Minibinder design against a peptidyl-prolyl cis-trans isomerase

The starting design was a 65-residue minibinder, two helices joined by a long loop, set against a peptidyl-prolyl cis-trans isomerase. All structures and changes in binding below came from computer predictions of the interface, and none was measured.

Target sequence: MKQHRLAAAVALVGLVLAGCDQQASSPELKTPAQKASYGIGLNMGKSLAQEGMEDLDSKAVALGIEDAVGKKEQRIKDEELVEAFTSLQKRAEERLAKASEEAASAGKKFLEENAKKPGVVTTASGLQYEVVKKADGPQPKPTDVVTVHYEGKLIDGKVFDSSVERGSPIDLPVSGVIPGWVEGLQLMHVGEKYKLFIPAELAYGAQSPSPLIPANSVLVFDLELIAIKDPAQLQGDAPEAQAPAEAPAEAPAK

Starting binder sequence: SEKAKEKARKLAERIAKRIEILEYRLKYADMPVIPKESANYDKGKLETALAFYRGLYRFLERVQQ

Co-folded model of the target and the binder:
């Protein structure tokens, strides 16, 4: 027992002494090549982490790069790589499924508590809303195009989309948006501001459109209805919703 | 190695499903999130992940013959 602790201490001291320059300078990020290599690793790491691959071994990845560039023989047989990639993919899928489950659980609790707040109305569909600013303008019809400003957030306050950040309002067909917005817009009058609290089933459900929005997320919108336009005035300012196919499910079916 | 080919086929099915999701997101990446079929996020991260999965898928095809 104490022999292993001494061996670990000696190995640590030996590592420091034998590689003092390496220890002090690792990682080195001084030359253009070093900075570019760091940038490659950073970009790849961020992309794969969004896929749930949060436990990659950076030293093993670097070894694979060195071997490939040096045209060396593969160290791990293809059969073993299949097993390793299977394990990695299953772990990644488990992390994404956990995020979805947490979003669903937190969303249910949020909507239950939010429905009790003064000023919050729950409709028959389960949509919740709060009137932030009243106005006396017309209400949109399902066939209309509306001009809106909006900001969309998760229940933890993380913004996933904002016309305010883009600096201009957007034109959208009333019938071409998520169901919570279809209903919400038709409750509003031009000039009004609403806060919408949209259950996942009135948004994207189990089908995440973006890594910014976990599957089964409740969405919170600040929504300002600026104007109503005739559909004949829609000239590609907003894409017409022509989706023949639904988004694939974020988590595996089983 | 028939067992290895079957394991590679099963993994390829999982990877194909993920590729389908990422291709959908990339197709609609420039659209506002409000339309049901759109997403608004970094295309570069999508393309990097797709490149990884497509490479993995081709490897699995070679294992299967």

Both binder helices lay against a helical region of the target, around its Glu51, Val82 and Phe85, while the loop reached across to the target's Trp181 and Tyr204. Each replacement was compared with the baseline, the best design up to that point.

Step 1. The bottom line on Y53F was poorer predicted binding. Tyr53, on the binder's second helix, lay against the target's Glu51 and Met53, and phenylalanine kept both contacts while giving up the hydroxyl. Elsewhere, binder Pro32 gained a contact with target Leu172, and binder Lys45 lost one with target Ser47. These shifts did not clearly explain the drop.

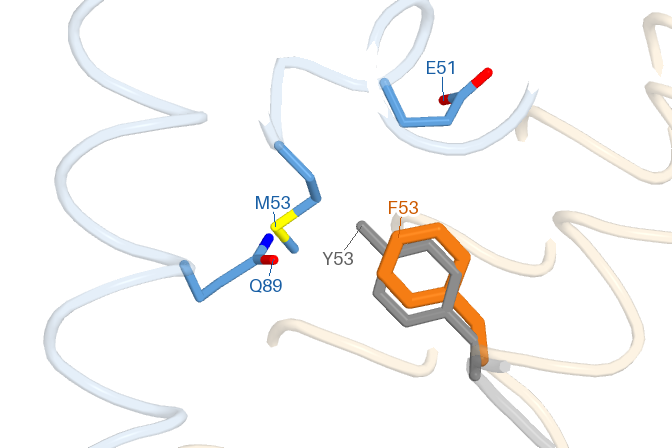
Y53F beside target Glu51, Met53 and Gln89, with the old side chain in gray, the new one in orange and the target's residues in blue. Dashes in these pictures mark polar contacts in a single prediction; the discussion ignores those that don't recur across predictions.

Step 2. Predicted affinity following F59L turned out lower. Phe59, on the binder's second helix, covered the target's Asp78, Leu81, Val82 and Phe85. The smaller leucine no longer reached Val82, suggesting that this largely hydrophobic patch needed the breadth of a ring. A new salt bridge from binder Arg62 to target Asp78 did not make up the difference.

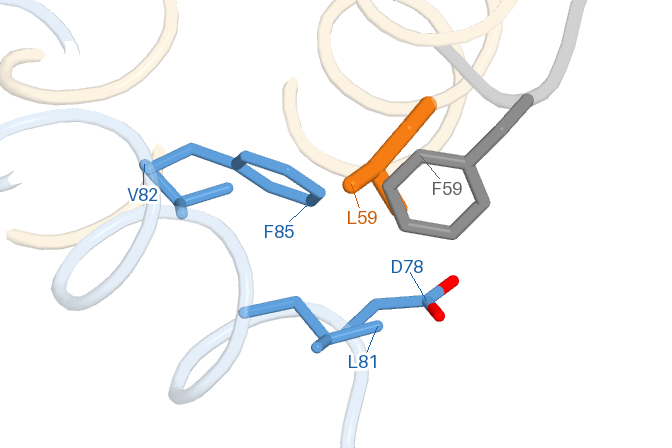
F59L with target Asp78, Leu81, Val82 and Phe85.

Step 3. Next to the baseline, the I34P variant was predicted to bind worse. Ile34, in the binder's loop, sat against the target's aromatic Trp181 and Phe221. Proline kept both and added a contact with target Ile178 and a backbone hydrogen bond to target Tyr204. The contacts therefore did not explain the loss, although proline restricts the backbone and may have strained the loop.

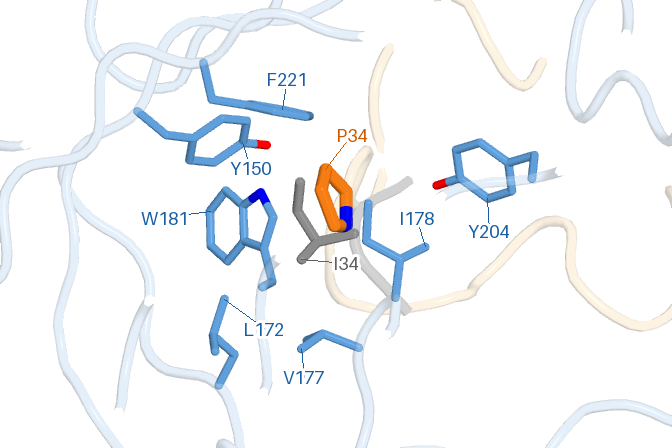
I34P among target residues including Ile178, Trp181, Tyr204 and Phe221.

Step 4. Following K45E, the binder was expected to bind more tightly. Lys45, on its second helix, had touched the target's Lys46 and Ser47. Glutamate kept the Lys46 contact and a backbone hydrogen bond with Ser47, and added a hydrogen bond to target Gln50. That bond, and a negative charge beside the target's lysine, probably helped. Binder Phe52 also came into contact with target Phe85. K45E was carried forward.

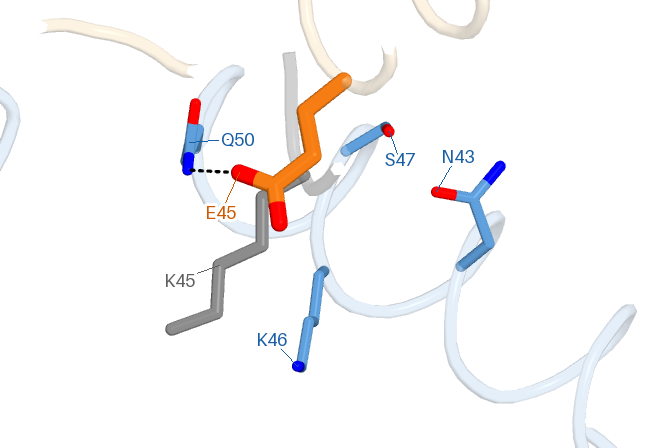
K45E with target Asn43, Lys46, Ser47 and Gln50.

Step 5. With L22F, the computed affinity was lowered relative to the baseline. Leucine and phenylalanine at this first-helix position both touched the target's Glu51, so the ring found no new partner. Meanwhile binder Ala49 lost contact with that glutamate, and binder Arg14 moved away from target Lys90. The extra bulk may have nudged the helices out of place.

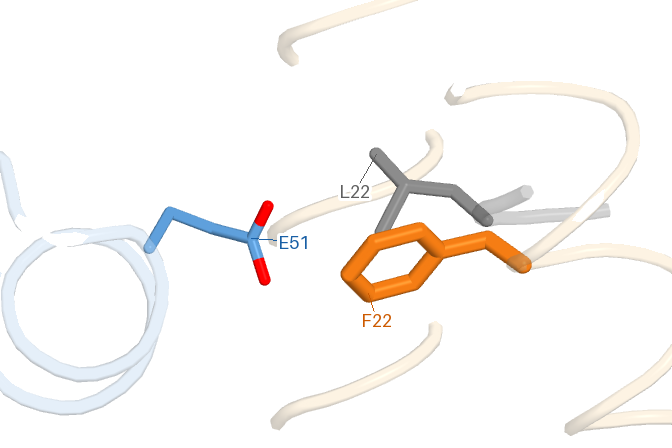
L22F beside target Glu51.

Step 6. Once E37N was made, the binder was predicted to grip the target more tightly. Glu37, in the binder's loop, had no consistent partner, whereas asparagine rested against Pro244 in the target's C-terminal tail. That tail is rich in acidic residues, so removing a negative charge may also have helped. E37N joined the baseline.

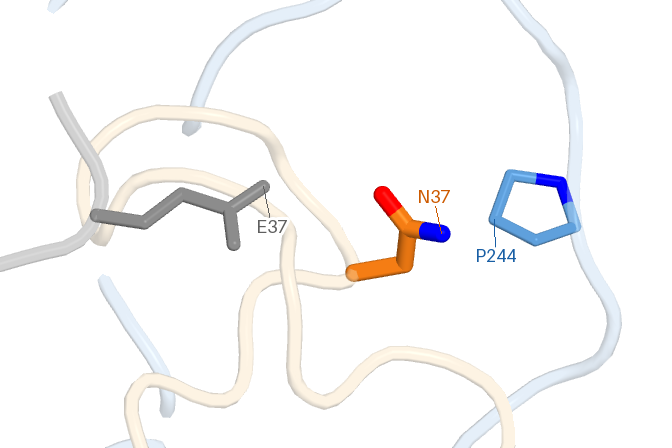
E37N near target Pro244, with the old binder superimposed on the new pose.

Step 7. For L56F, the bottom line was much poorer predicted binding. Leu56, on the binder's second helix, met the target's Phe85. The new ring did too, but binder Phe52 lost its own contact with Phe85. A plausible reading was that the space around this target residue fitted a leucine and was crowded by an aromatic ring.

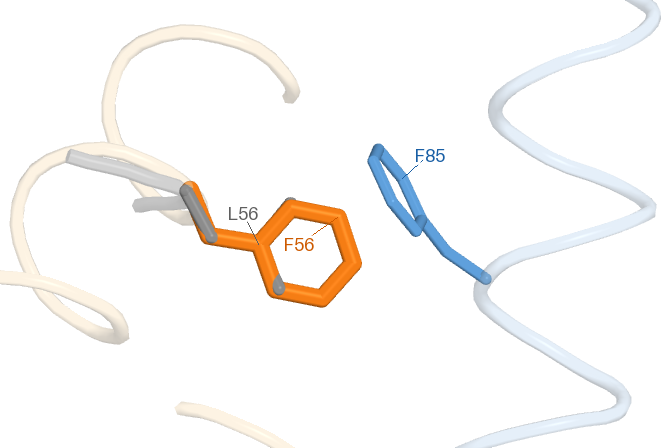
L56F beside target Phe85.

Step 8. Modelled affinity after L11M turned out far lower. Leu11, on the binder's first helix, nestled against the target's Phe85, Thr86 and Gln89, as did methionine. Binder Tyr53 gained a hydrogen bond to Gln89, but binder Phe52 left Phe85 and binder Ile34 left target Tyr150 and Phe221. The longer, more flexible side chain may have seated the binder less well than compact leucine.

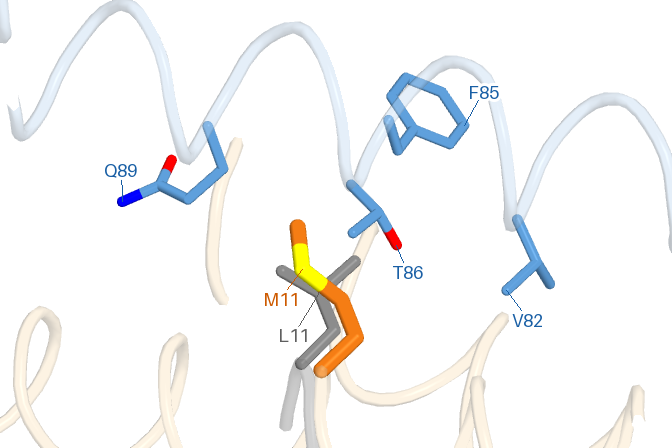
L11M with target Val82, Phe85, Thr86 and Gln89.

Step 9. Compared with the baseline, the N37S variant bound worse in the prediction. Binder Asn37 had touched the target's Pro244, while the shorter serine made no lasting contact. Since serine is also uncharged, asparagine's advantage at this loop position probably involved its size or shape as well as its lack of charge.

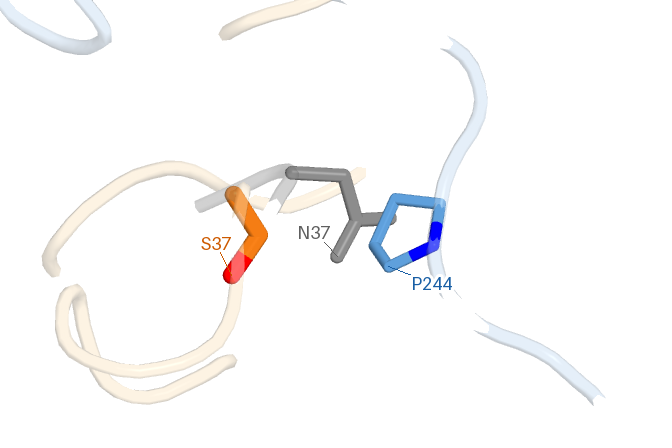
N37S near target Pro244.

Step 10. After P35Y, tighter binding was expected. Pro35, in the binder's loop, had touched target Pro239 and formed a backbone hydrogen bond with target Tyr204. Tyrosine traded these for Leu172 and Pro173 on a target strand, a nonpolar surface that likely suited a broad ring. Binder Arg25 also gained a salt bridge to target Glu51, and binder Tyr41 a hydrogen bond to the backbone of target Ser210, though some contacts with the tail were lost. P35Y was kept.

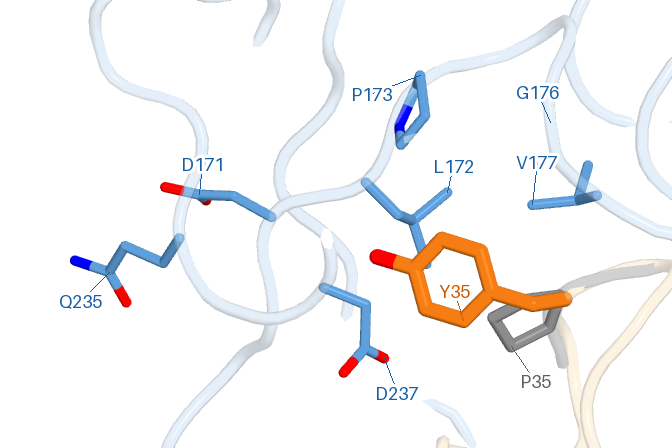
P35Y among target residues including Asp171, Leu172, Pro173 and Gly176.

Step 11. R18F lowered the predicted affinity. Arg18, on the binder's first helix, formed a salt bridge with the target's Glu51. Phenylalanine could not, and lay against target Glu93 and Leu96 instead. Binder Tyr53 also lost the hydrogen bond it had by then formed with Glu51, and binder Phe52 parted from target Phe85. The new packing seemed a poor exchange for the polar network around Glu51.

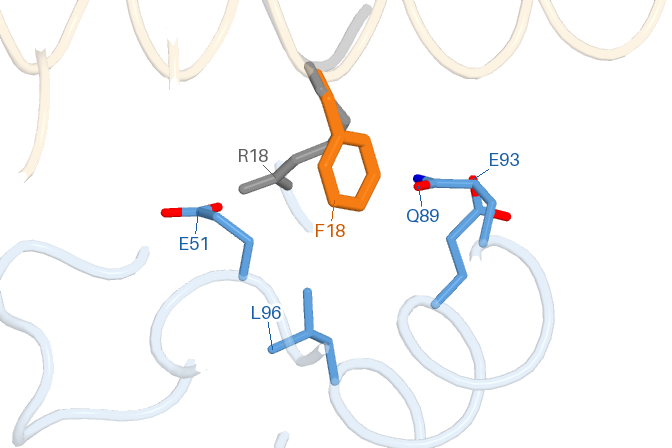
R18F with target Glu51, Gln89, Glu93 and Leu96.

Step 12. Once Y53F was made on this later baseline, the modelled grip was about as tight as before. Phenylalanine again kept the contacts with target Glu51 and Met53, but this time it gave up a hydrogen bond to Glu51. That bond apparently added little, and the contacts did not explain why the same replacement had cost more in step 1. Tyr53 stayed in the binder.

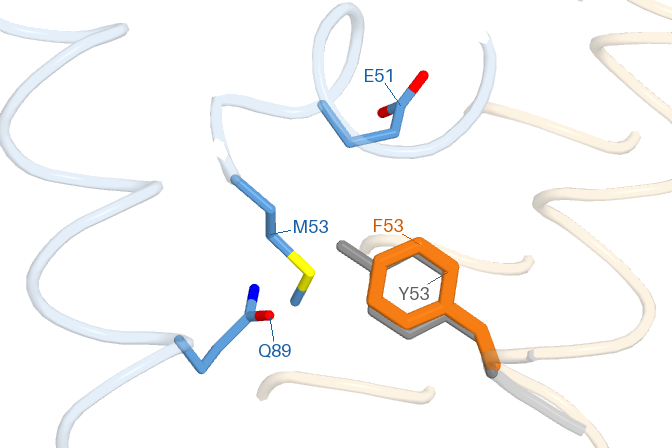
Y53F with target Glu51, Met53 and Gln89.

Step 13. The upshot of L11Y was far poorer predicted binding. Tyrosine kept binder Leu11's contacts with target Phe85, Thr86 and Gln89, and added a hydrogen bond to the Phe85 backbone. As with methionine, however, binder Phe52 lost touch with Phe85. Both results suggested that this site called for leucine's compact, branched shape.

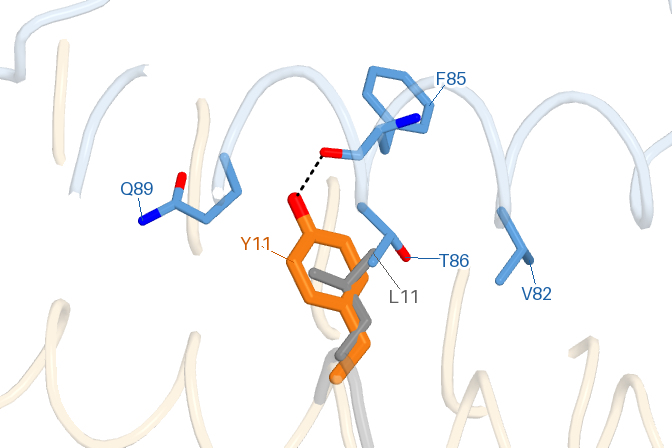
L11Y with target Val82, Phe85, Thr86 and Gln89.

Step 14. Computed affinity following L56Y came out lower. Tyrosine touched target Phe85, as binder Leu56 had, and its hydroxyl found no partner on the target. No other contacts changed, so they offered little explanation. Taken with L56F, the result suggested that an aromatic ring fitted this spot less well than leucine.

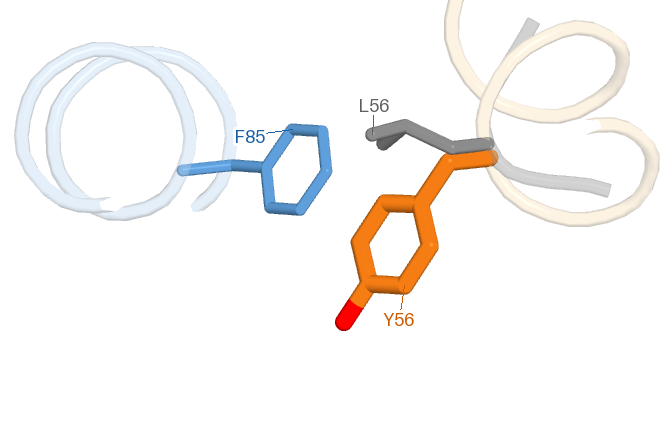
L56Y beside target Phe85.

Step 15. Against the baseline, the Y41N variant was predicted to bind less well. Tyr41, in the binder's loop, lay along the target loop from Ser208 to Pro211 and hydrogen-bonded to Ser208 and Ser210. Asparagine touched only Ser210 and bonded to the Pro209 backbone, while binder Arg25 lost its salt bridge with target Glu51. The small amide probably could not match tyrosine's combination of flat surface and hydrogen bonding.

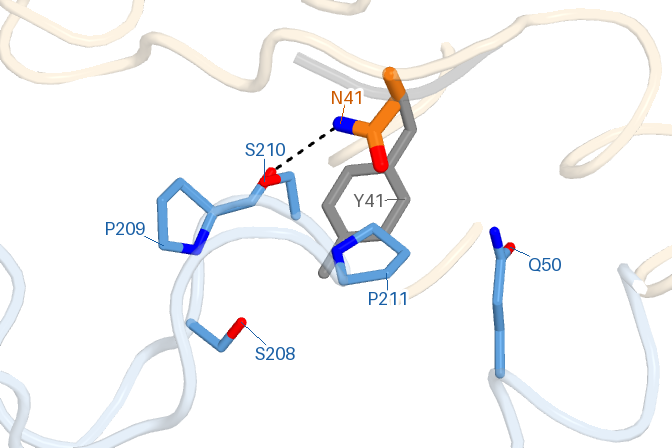
Y41N with target Ser208, Pro209, Ser210 and Pro211.

Step 16. Following A49G, the binder was expected to bind about as tightly as the baseline. Ala49, on its second helix, only grazed the target's Ser47 and Glu51, and glycine grazed Ser47 alone. The methyl group seemed to contribute little, and small contact changes in and near the binder's loop had no clear net effect. Ala49 was retained.

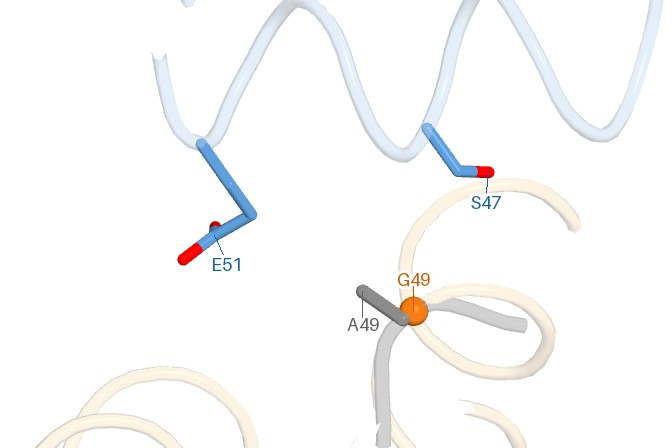
A49G with target Ser47 and Glu51.

The best design overall came from step 10 and carried P35Y, E37N and K45E. It was predicted to bind far better than the starting design, and its interface was modelled with confidence.

Final binder sequence: SEKAKEKARKLAERIAKRIEILEYRLKYADMPVIYKNSANYDKGELETALAFYRGLYRFLERVQQ

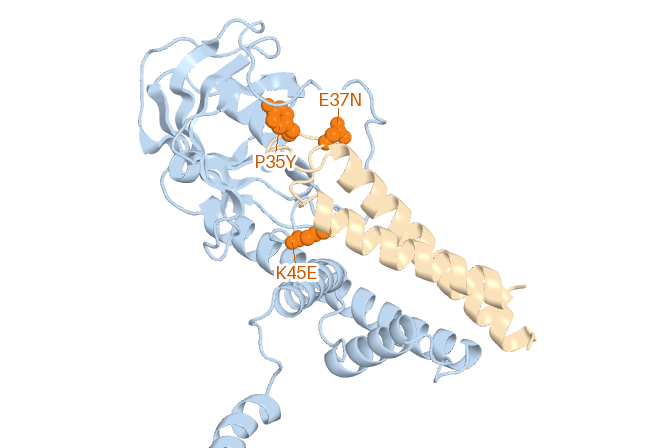
The final complex, with the target in pale blue, the binder in pale orange and the side chains that differ from the start as orange spheres.

On the binder's helices, the predictions favored a closely fitted hydrophobic group around the target's Phe85: leucine at binder positions 11 and 56, and phenylalanine at 59, with Phe52 alongside. Near the target's Glu51 they favored Arg18 for its salt bridge, leucine at 22 and an aromatic ring at 53, where tyrosine did at least as well as phenylalanine. Glutamate was preferred to lysine at 45, beside the target's Lys46 and Gln50.

In the binder's loop, they favored isoleucine at 34 against target Trp181, tyrosine at 35 over target Leu172 and Pro173, and tyrosine at 41 along target Ser208 to Pro211. Asparagine was preferred at 37, although its contact with the target's tail did not persist in the final model.

The predictions weighed most heavily against methionine or tyrosine at binder position 11 and phenylalanine at 56. They also disfavored tyrosine at 56, phenylalanine at 18 or 22, proline at 34, and the smaller side chains tried at 37, 41 and 59.